Client: A tryptophan sits in a loop rich in aromatic residues on my target, the DUF1033 domain-containing protein from Granulicatella balaenopterae. How does my nanobody meet it?

The target sequence is: MFQVKVMRGYSEPWWFFEDWQEDVINSQSYQGLATAKIAFNQLKEEYKVQFDHMKAKNNYCIAFWNDNDIEFCEECDDDVQIFTGILIVDQNNQLVIEKEVGEKSVKES

The starting nanobody is: EVQLVESGGGLVQAGESLRLSCAASGSNISIYAMGWYRQPPGKQREGVAAISAAGRTSYAESVKGRFAISKANAKNTVYLQMNSLRPEDTAVYYCKVPRPLSDYWGQGTQVTVSS

Structure prediction before any mutation:
């Protein structure tokens, strides 16, 4: 069981701060990793069109943002960048990490 | 241009406490997520604790309940309170501010915990 999640907040999706699930604005479940990857890649392509910037921490954890999507942070006394993140997690809410590069055990047909 | 200076490391006995500081200059670091990392002897650097712009925190499992990250925005400084220290916490501790082109790291501060 895997979930493709969309997050929105003051931080990229890979920090996993306490209560990070409160930033989740959409979550969809998939029985298999292959179907979760397809759904993730579809969202990735949609968001590449909607947002000016993206940064990936690994294959299935990506942050998107527009420079003008900001919010005043009273604690900071300054404006903070808003990020939209997408990620795949397993049933334990652990990030799915692809080990493709340099791995000999992965066979290509 | 951001500059980060860590301080507060030293030699302590197991079970004791230390407080690390990461003082920043050159920009307001309160608007960024920030992290403490450590490199134990002979091992790769690993994440220890992080704090968001809004003050939310995360911790490596090995330090939960013992370490506390905090910040003082007026001082442009991030802290790591380390309680109940163990010999396996021995490492060089670094703070980091992520940036689009390159991350900024401090020079590190040595923490040594003897049993």
């Amino acid at each position: 069981m895997f979930q493709v999640k969309v997050m929105r907040g003051y931080s990229e999706p890979w920090w996993f701060f306490e209560d990070w699930q409160e930033d989740v604005i959409n979550s969809q479940s998939y029985q298999g990793l292959a179907t979760a990857k397809i759904a993730f890649n579809q969202l990735k392509e949609e968001y590449k069109v909607q947002f000016d910037h993206m940064k990936a921490k690994n294959n299935y954890c990506i942050a998107f943002w527009n420079d003008n999507d900001i919010e005043f942070c009273e604690e900071c006394d300054d404006d903070v960048q808003i990020f939209t993140g997408i990620l795949i997690v397993d049933q334990n809410n652990q990030l799915v990490i692809e080990k493709e590069v340099g791995e000999k055990s992965v066979k290509e047909s | 241009e951001v500059q980060l200076v860590e301080s507060g490391g030293g030699l302590v006995q197991a079970g004791e406490s230390l407080r690390l500081s990461c003082a920043a200059s050159g920009s307001n670091i309160s608007i960024y997520a920030m992290g403490w990392y450590r490199q134990p002897p002979g091992k790769q650097r690993e994440g220890v604790a992080a704090i968001s712009a809004a003050g939310r925190t995360s911790y490596a499992e090995s330090v939960k309940g013992r370490f506390a990250i905090s910040k003082a925005n007026a001082k442009n400084t991030v802290y790591l309170q380390m309680n109940s220290l163990r010999p396996e916490d021995t490492a060089v501790y670094y703070c980091k501010v992520p940036r689009p082109l390159s991350d900024y790291w401090g020079q590190g501060t040595q923490v040594t915990v003897s049993s």

Consultant: The structures and binding outcomes here are all computed predictions, not measurements. Numbering runs sequentially along each chain, without an antibody scheme.

That tryptophan is Trp15. Together with the target's Phe17, it lies against binder Ala33 in CDR1 and Ala50 in CDR2. Binder Ser52, Arg56 and Ser58 also touch Phe17, while Ile31 rests on a second target patch formed by Cys76, Asp78 and Val80. Each variant is compared with the parent sequence, meaning the best design up to that point.

Client: With Ala50→Phe/Ile51→Tyr, would the binder hold the target more firmly?

Consultant: No, far less firmly, by prediction. In the parent, Ala50 fits against target Trp15 and Phe17, and its CDR2 neighbour Ile51 only grazes Phe17. The variant has no reliable placement. The added rings may crowd the site, though neither mutation can be blamed alone.

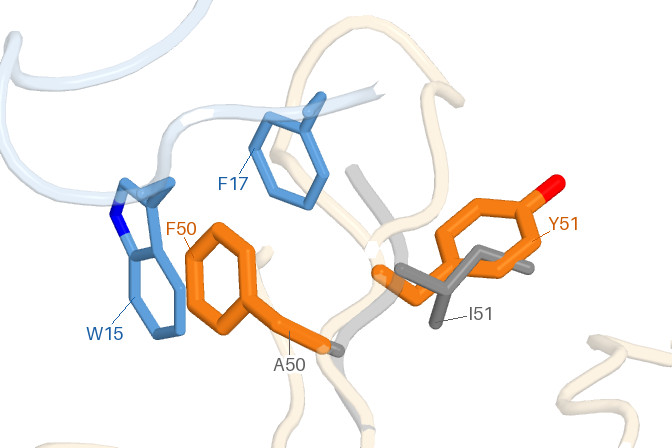
Ala50→Phe/Ile51→Tyr is overlaid on the parent's pose, with old side chains gray, new ones orange, and target Trp15 and Phe17 blue. Each close-up shows one of several predicted models, with close polar atoms joined by dashes; only those that persist from model to model count as bonds in the text.

Client: Is Ser52→Thr worth pursuing?

Consultant: No, it is predicted to bind much worse. This CDR2 serine lies against target Phe17, and with threonine the binding arrangement becomes uncertain. Threonine keeps the hydroxyl but adds a methyl branch, which may fit poorly beside the ring.

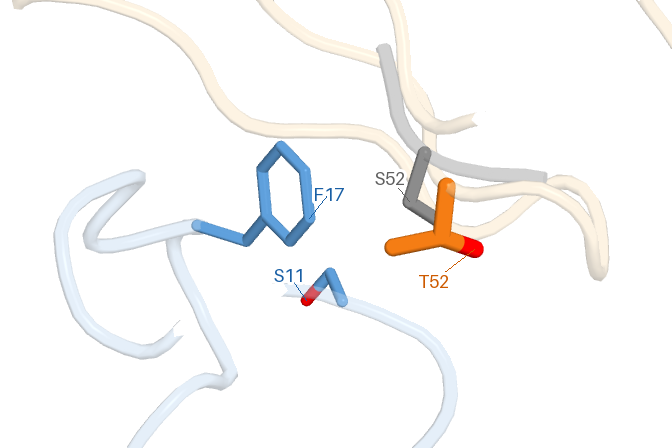
Ser52→Thr is shown with target Ser11 and Phe17.

Client: What happens to binding with Ser30→Asp/Ala50→Asp?

Consultant: It is expected to fall sharply. The parent's Ser30, in CDR1, touches target Cys76, and Ala50 meets the aromatic pair, but the variant forms no convincing complex. Burying a carboxylate against rings is costly, and Asp30 would approach an acidic stretch, so either could contribute.

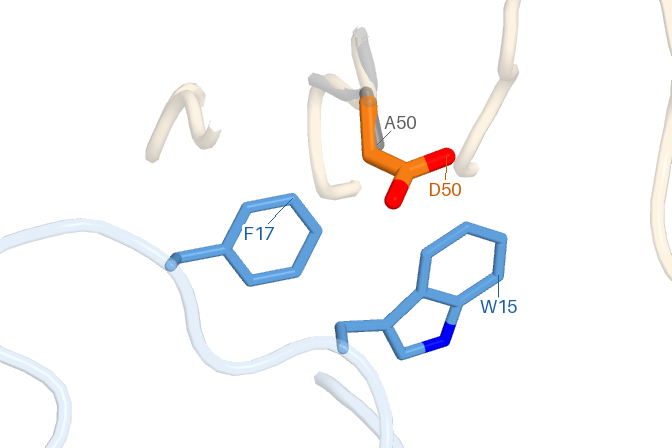
Ala50→Asp is overlaid on the parent's pose beside target Trp15 and Phe17.

Client: Would Ile31→Gln/Ala53→Phe give a firmer hold?

Consultant: No, the predicted hold is far weaker. Binder Ile31 normally covers target Cys76, Asp78 and Val80, while Ala53 in CDR2 skims Cys73, Cys76 and Val80. No dependable pose remains. Glutamine may sacrifice hydrophobic packing, or phenylalanine may be too large.

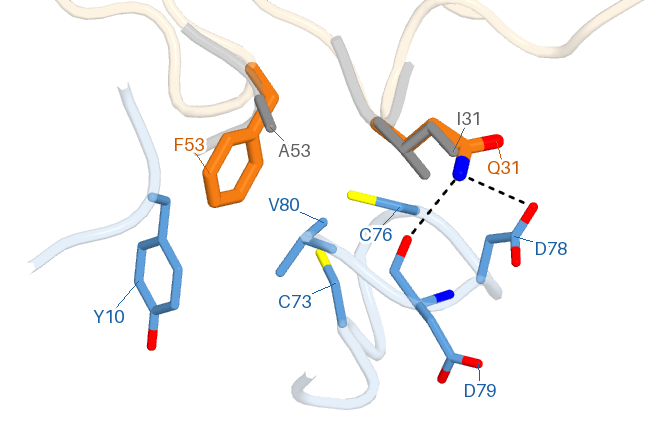
Ile31→Gln/Ala53→Phe is shown with target Tyr10, Cys73, Cys76, Asp78 and Val80.

Client: Is Ala50→Val worth taking further?

Consultant: No, modelled binding is worse. Valine still touches target Trp15 and Phe17, as alanine does, so the contacts alone don't explain the decline. Its branched shape may sit less comfortably against the rings.

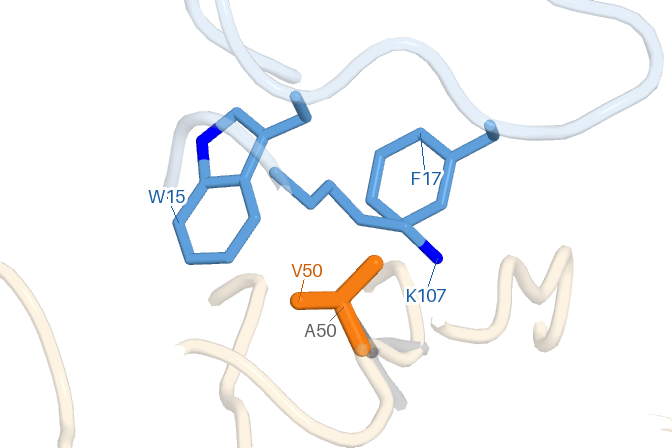
Ala50→Val is shown with target Trp15, Phe17 and Lys107.

Client: What does Ala33→Leu do to binding?

Consultant: Predicted binding goes down. Alanine's methyl group nestles against target Trp15 and Phe17, whereas the leucine variant cannot be placed with confidence. I suspect the longer side chain keeps CDR1 from approaching closely.

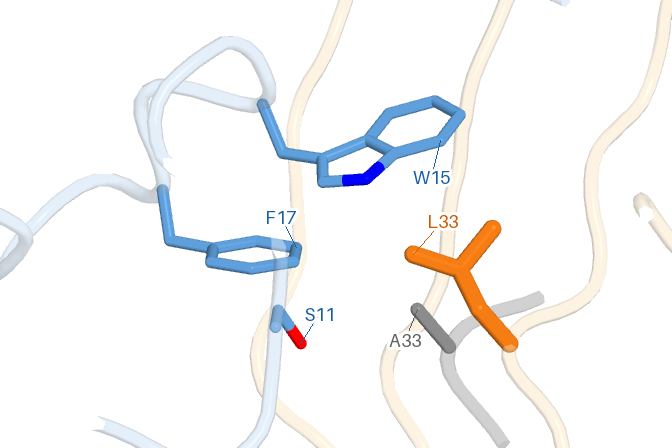
Ala33→Leu is shown with target Ser11, Trp15 and Phe17.

Client: With Pro100→Gly, would the binder hold on more firmly?

Consultant: Yes, far more firmly in the prediction. The CDR3 proline has no consistent target contact, but glycine makes a backbone hydrogen bond to target Lys55, and binder Leu101 now settles against target Trp65. Removing proline's ring frees the backbone, which plausibly lets the loop reach this surface. This variant becomes the parent sequence.

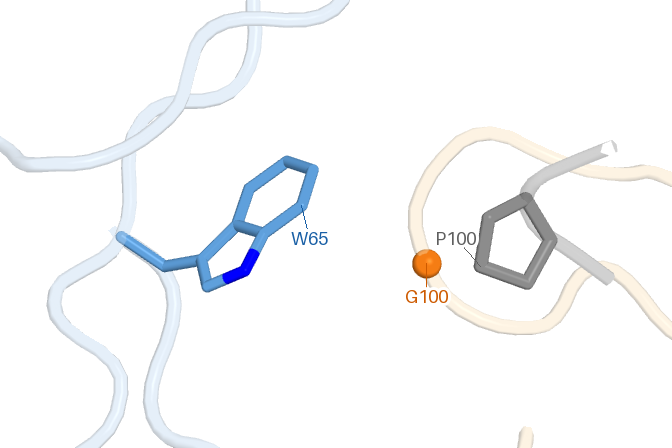
Pro100→Gly is shown with target Trp65.

Client: Is Asn28→Tyr/Ala33→Phe worth pursuing?

Consultant: No, computed binding is much worse. In the parent's CDR1, Asn28 hydrogen-bonds to target Asp78 and Ala33 meets the aromatic pair. The variant lacks a trustworthy pose. Crowding at position 33 would agree with the leucine result, but replacing the asparagine may also matter.

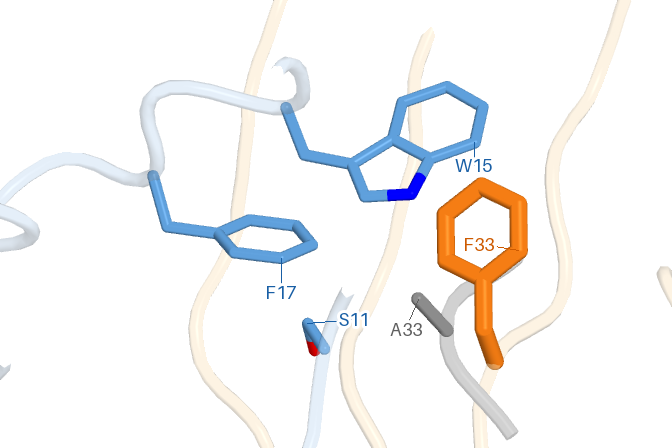
Ala33→Phe is shown with target Ser11, Trp15 and Phe17.

Client: What happens with Arg56→Lys/Leu101→Met?

Consultant: Binding is predicted to stay put. In CDR2, Arg56 touches target Phe17, hydrogen-bonds to the Asp19 backbone and forms a salt bridge with Asp23. Lysine touches Phe17 and Glu18 and pairs with Asp19 instead. In CDR3, methionine keeps leucine's contacts with target Lys55 and Trp65 and adds Met54. Binder Ala54 also shifts from target Tyr10 to Glu75. These look like even trades, and the parent stays.

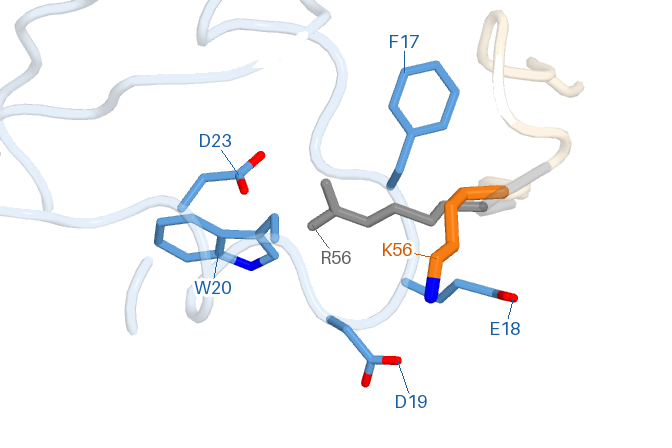
Arg56→Lys is shown with target Phe17, Glu18, Asp19 and Asp23.

Client: Would Ala33→Val/Gly35→Phe tighten the hold?

Consultant: No, it is expected to loosen greatly. Binder Ala33 sits against target Trp15 and Phe17, and Gly35 just brushes Trp15. Enlarging both CDR1 residues leaves no clear binding mode, perhaps because they fill space the tryptophan needs.

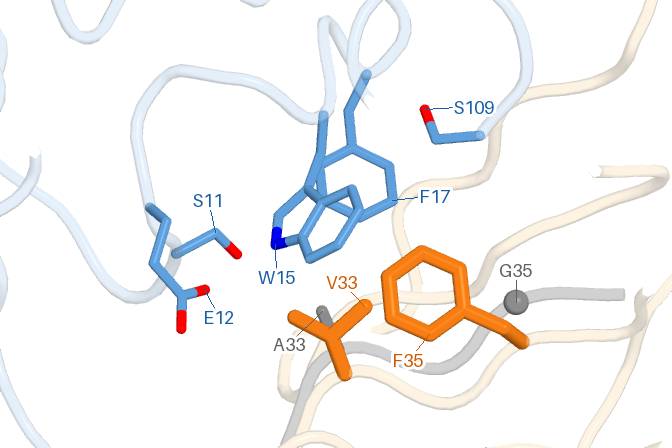
Ala33→Val/Gly35→Phe is shown with target Ser11, Glu12, Trp15 and Phe17.

Client: Is Ala50→Leu worth following up?

Consultant: No, it is predicted to bind far worse. Alanine's packing against target Trp15 and Phe17 gives way to an uncertain pose. Leucine is hydrophobic and would ordinarily suit aromatic partners, so size is the likelier problem, as with valine.

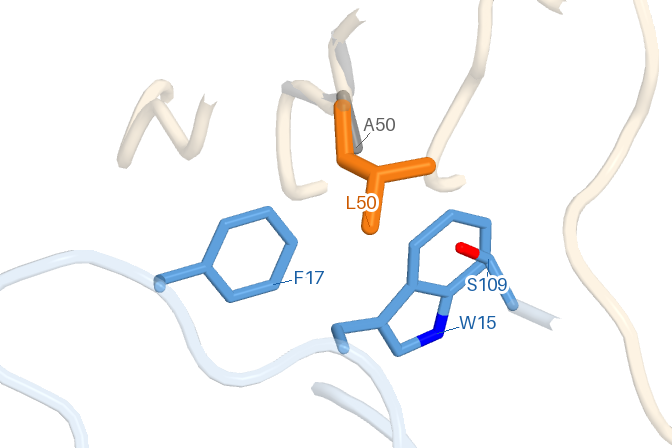
Ala50→Leu is overlaid on the parent's pose beside target Trp15, Phe17 and Ser109.

Client: How does binding respond to Ser58→Asp/Asp103→Asn?

Consultant: It drops steeply in the prediction. The parent's Ser58 hydrogen-bonds to the target's Trp15 backbone and touches Phe17, while Asp103 in CDR3 forms a salt bridge with target Lys55. The variant has no credible placement. It adds negative charge near an acidic loop and removes it beside a lysine, and either might hurt.

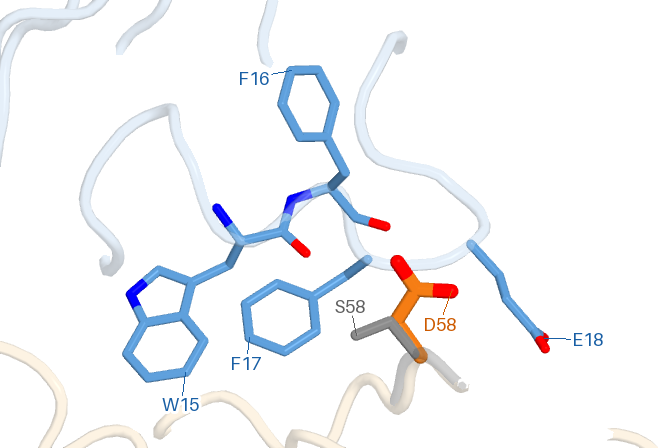
Ser58→Asp is overlaid on the parent's pose beside target Trp15, Phe16, Phe17 and Glu18.

Client: With Ala53→Pro/Ala54→Ile, would the binder hold more firmly?

Consultant: Yes, the modelled hold is firmer. Where Ala53 only skims target Cys76 and Val80, proline rests against Tyr10 and Val80. Isoleucine keeps Ala54's contact with target Tyr10 and offers more nonpolar surface. Closer packing or a stiffer CDR2 could explain the gain, and both mutations enter the parent sequence.

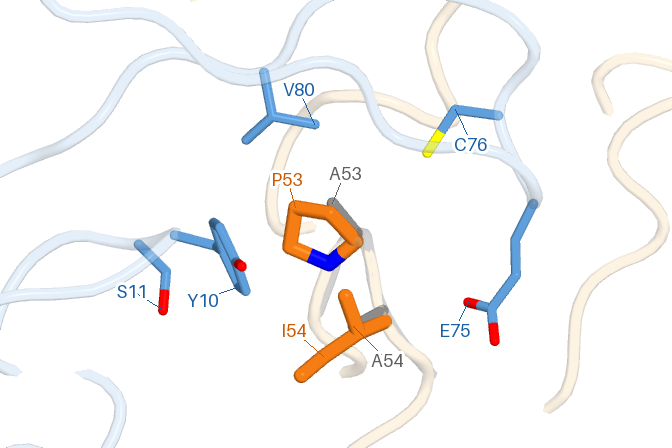
Ala53→Pro/Ala54→Ile is shown with target Tyr10, Cys76 and Val80.

Client: Is Ser58→Asn/Pro98→Glu worth pursuing?

Consultant: Yes, it is predicted to bind better. Asparagine retains serine's contacts with target Trp15 and Phe17, and now also touches Phe16 and hydrogen-bonds to its backbone. In CDR3, Pro98 simply leans on target Trp15. Glutamate keeps that contact, adds packing and a hydrogen bond with Trp14, and forms salt bridges with Lys55 and Lys57. Together these gains seem to outweigh repulsion from nearby target Glu12. Both mutations are carried forward.

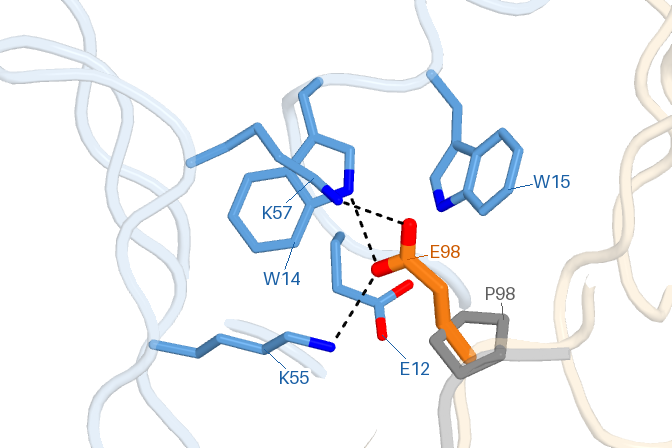
Pro98→Glu is shown with target Glu12, Trp14, Trp15, Lys55 and Lys57.

Client: What happens to binding with Thr57→Leu?

Consultant: It is expected to stay about level. This CDR2 position loses threonine's additional hydrogen bond to target Glu18 but keeps the bond between their backbones. That suggests the main chain matters more here. The parent keeps threonine.

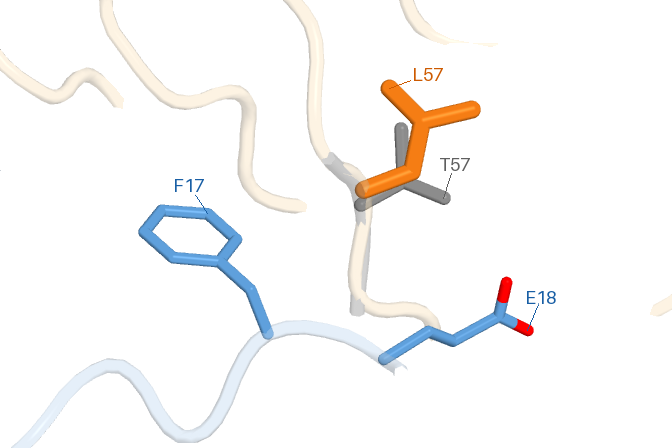
Thr57→Leu is shown with target Phe17 and Glu18.

Client: Would Glu98→Met/Gly100→Ser hold the target more firmly?

Consultant: No, less firmly, as modelled. Methionine lies against target Glu12, Trp14 and Trp15, but loses the Trp14 hydrogen bond and the lysine salt bridges. Serine preserves the backbone bond to target Lys55 and adds contact with Trp65, while binder Ala33 loses target Phe17. Lost charge pairing is a plausible cause, though it isn't isolated.

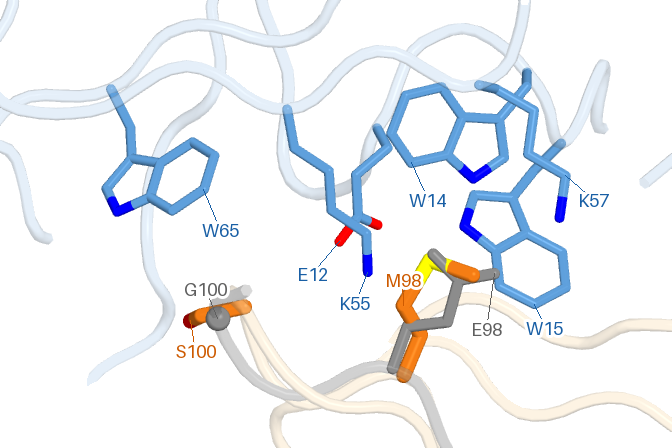
Glu98→Met/Gly100→Ser is shown with target Glu12, Trp14, Trp15, Lys55, Lys57 and Trp65.

Client: Is Met34→Leu/Ser52→Thr worth taking further?

Consultant: No, computed binding is worse. Position 34 in CDR1 hardly reaches target Trp15 with either side chain. Threonine touches target Phe17 as serine does, but binder Ala33 loses its contact with that ring. Threonine may disturb the fit there, consistent with its earlier result alone.

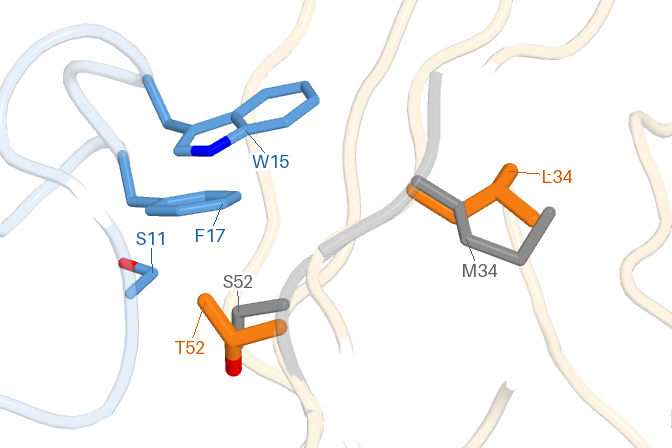
Met34→Leu/Ser52→Thr is shown with target Ser11, Trp15 and Phe17.

Client: What does Gly100→Ala/Leu101→Phe do to binding?

Consultant: Predicted binding declines. Alanine touches target Trp65 but lacks glycine's backbone bond to Lys55. Phenylalanine keeps leucine's Trp65 contact and adds target His53, while binder Glu98 stops packing against target Trp14. The extra bulk may shift CDR3 away from more useful interactions.

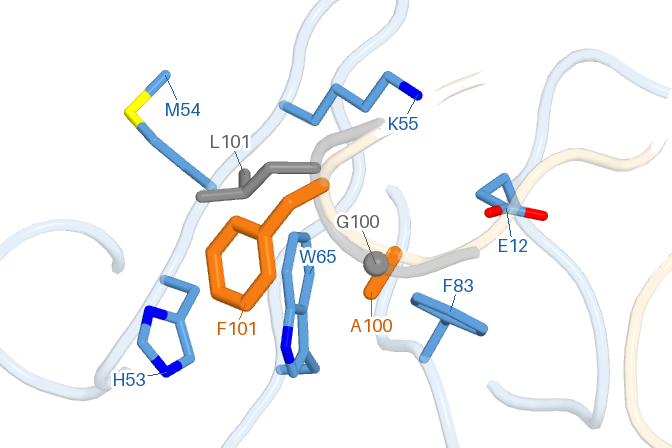
Gly100→Ala/Leu101→Phe is shown with target His53, Lys55 and Trp65.

Client: Which design comes out best overall?

Consultant: The one carrying Ala53→Pro/Ala54→Ile/Ser58→Asn/Pro98→Glu/Pro100→Gly. It is predicted to bind far better than the starting nanobody, with a confidently modelled interface.

Its sequence is: EVQLVESGGGLVQAGESLRLSCAASGSNISIYAMGWYRQPPGKQREGVAAISPIGRTNYAESVKGRFAISKANAKNTVYLQMNSLRPEDTAVYYCKVERGLSDYWGQGTQVTVSS

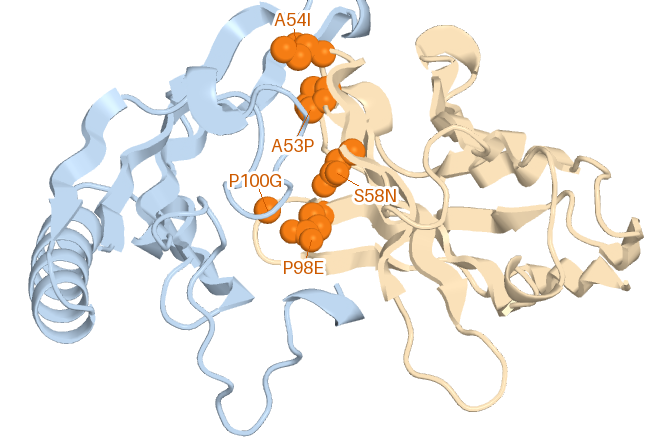
The final complex shows the target in pale blue and the binder in pale orange, with side chains that differ from the start as orange spheres.

Client: So what does this target want from a binder?

Consultant: The predictions favor small side chains around target Trp15 and Phe17, namely binder Ala33, Ala50 and Ser52. Beside them, they favor a neutral hydrogen-bonding residue at 58 and accept arginine or lysine at 56, facing the target's aspartates. Position 57 appears to work through its backbone. Nonpolar Ile31, Pro53 and Ile54 cover the target's Tyr10, Cys76 and Val80 patch.

In CDR3, they favor glycine at 100, leucine or methionine at 101 against target Trp65, and acidic residues at 98 and 103 facing target Lys55 and Lys57.

They argue against enlarging binder positions 33, 50 or 52. With less certainty, since those mutations come in pairs, they also discourage aspartate at 50 or 58, neutralizing the CDR3 acids, and replacing Gly100.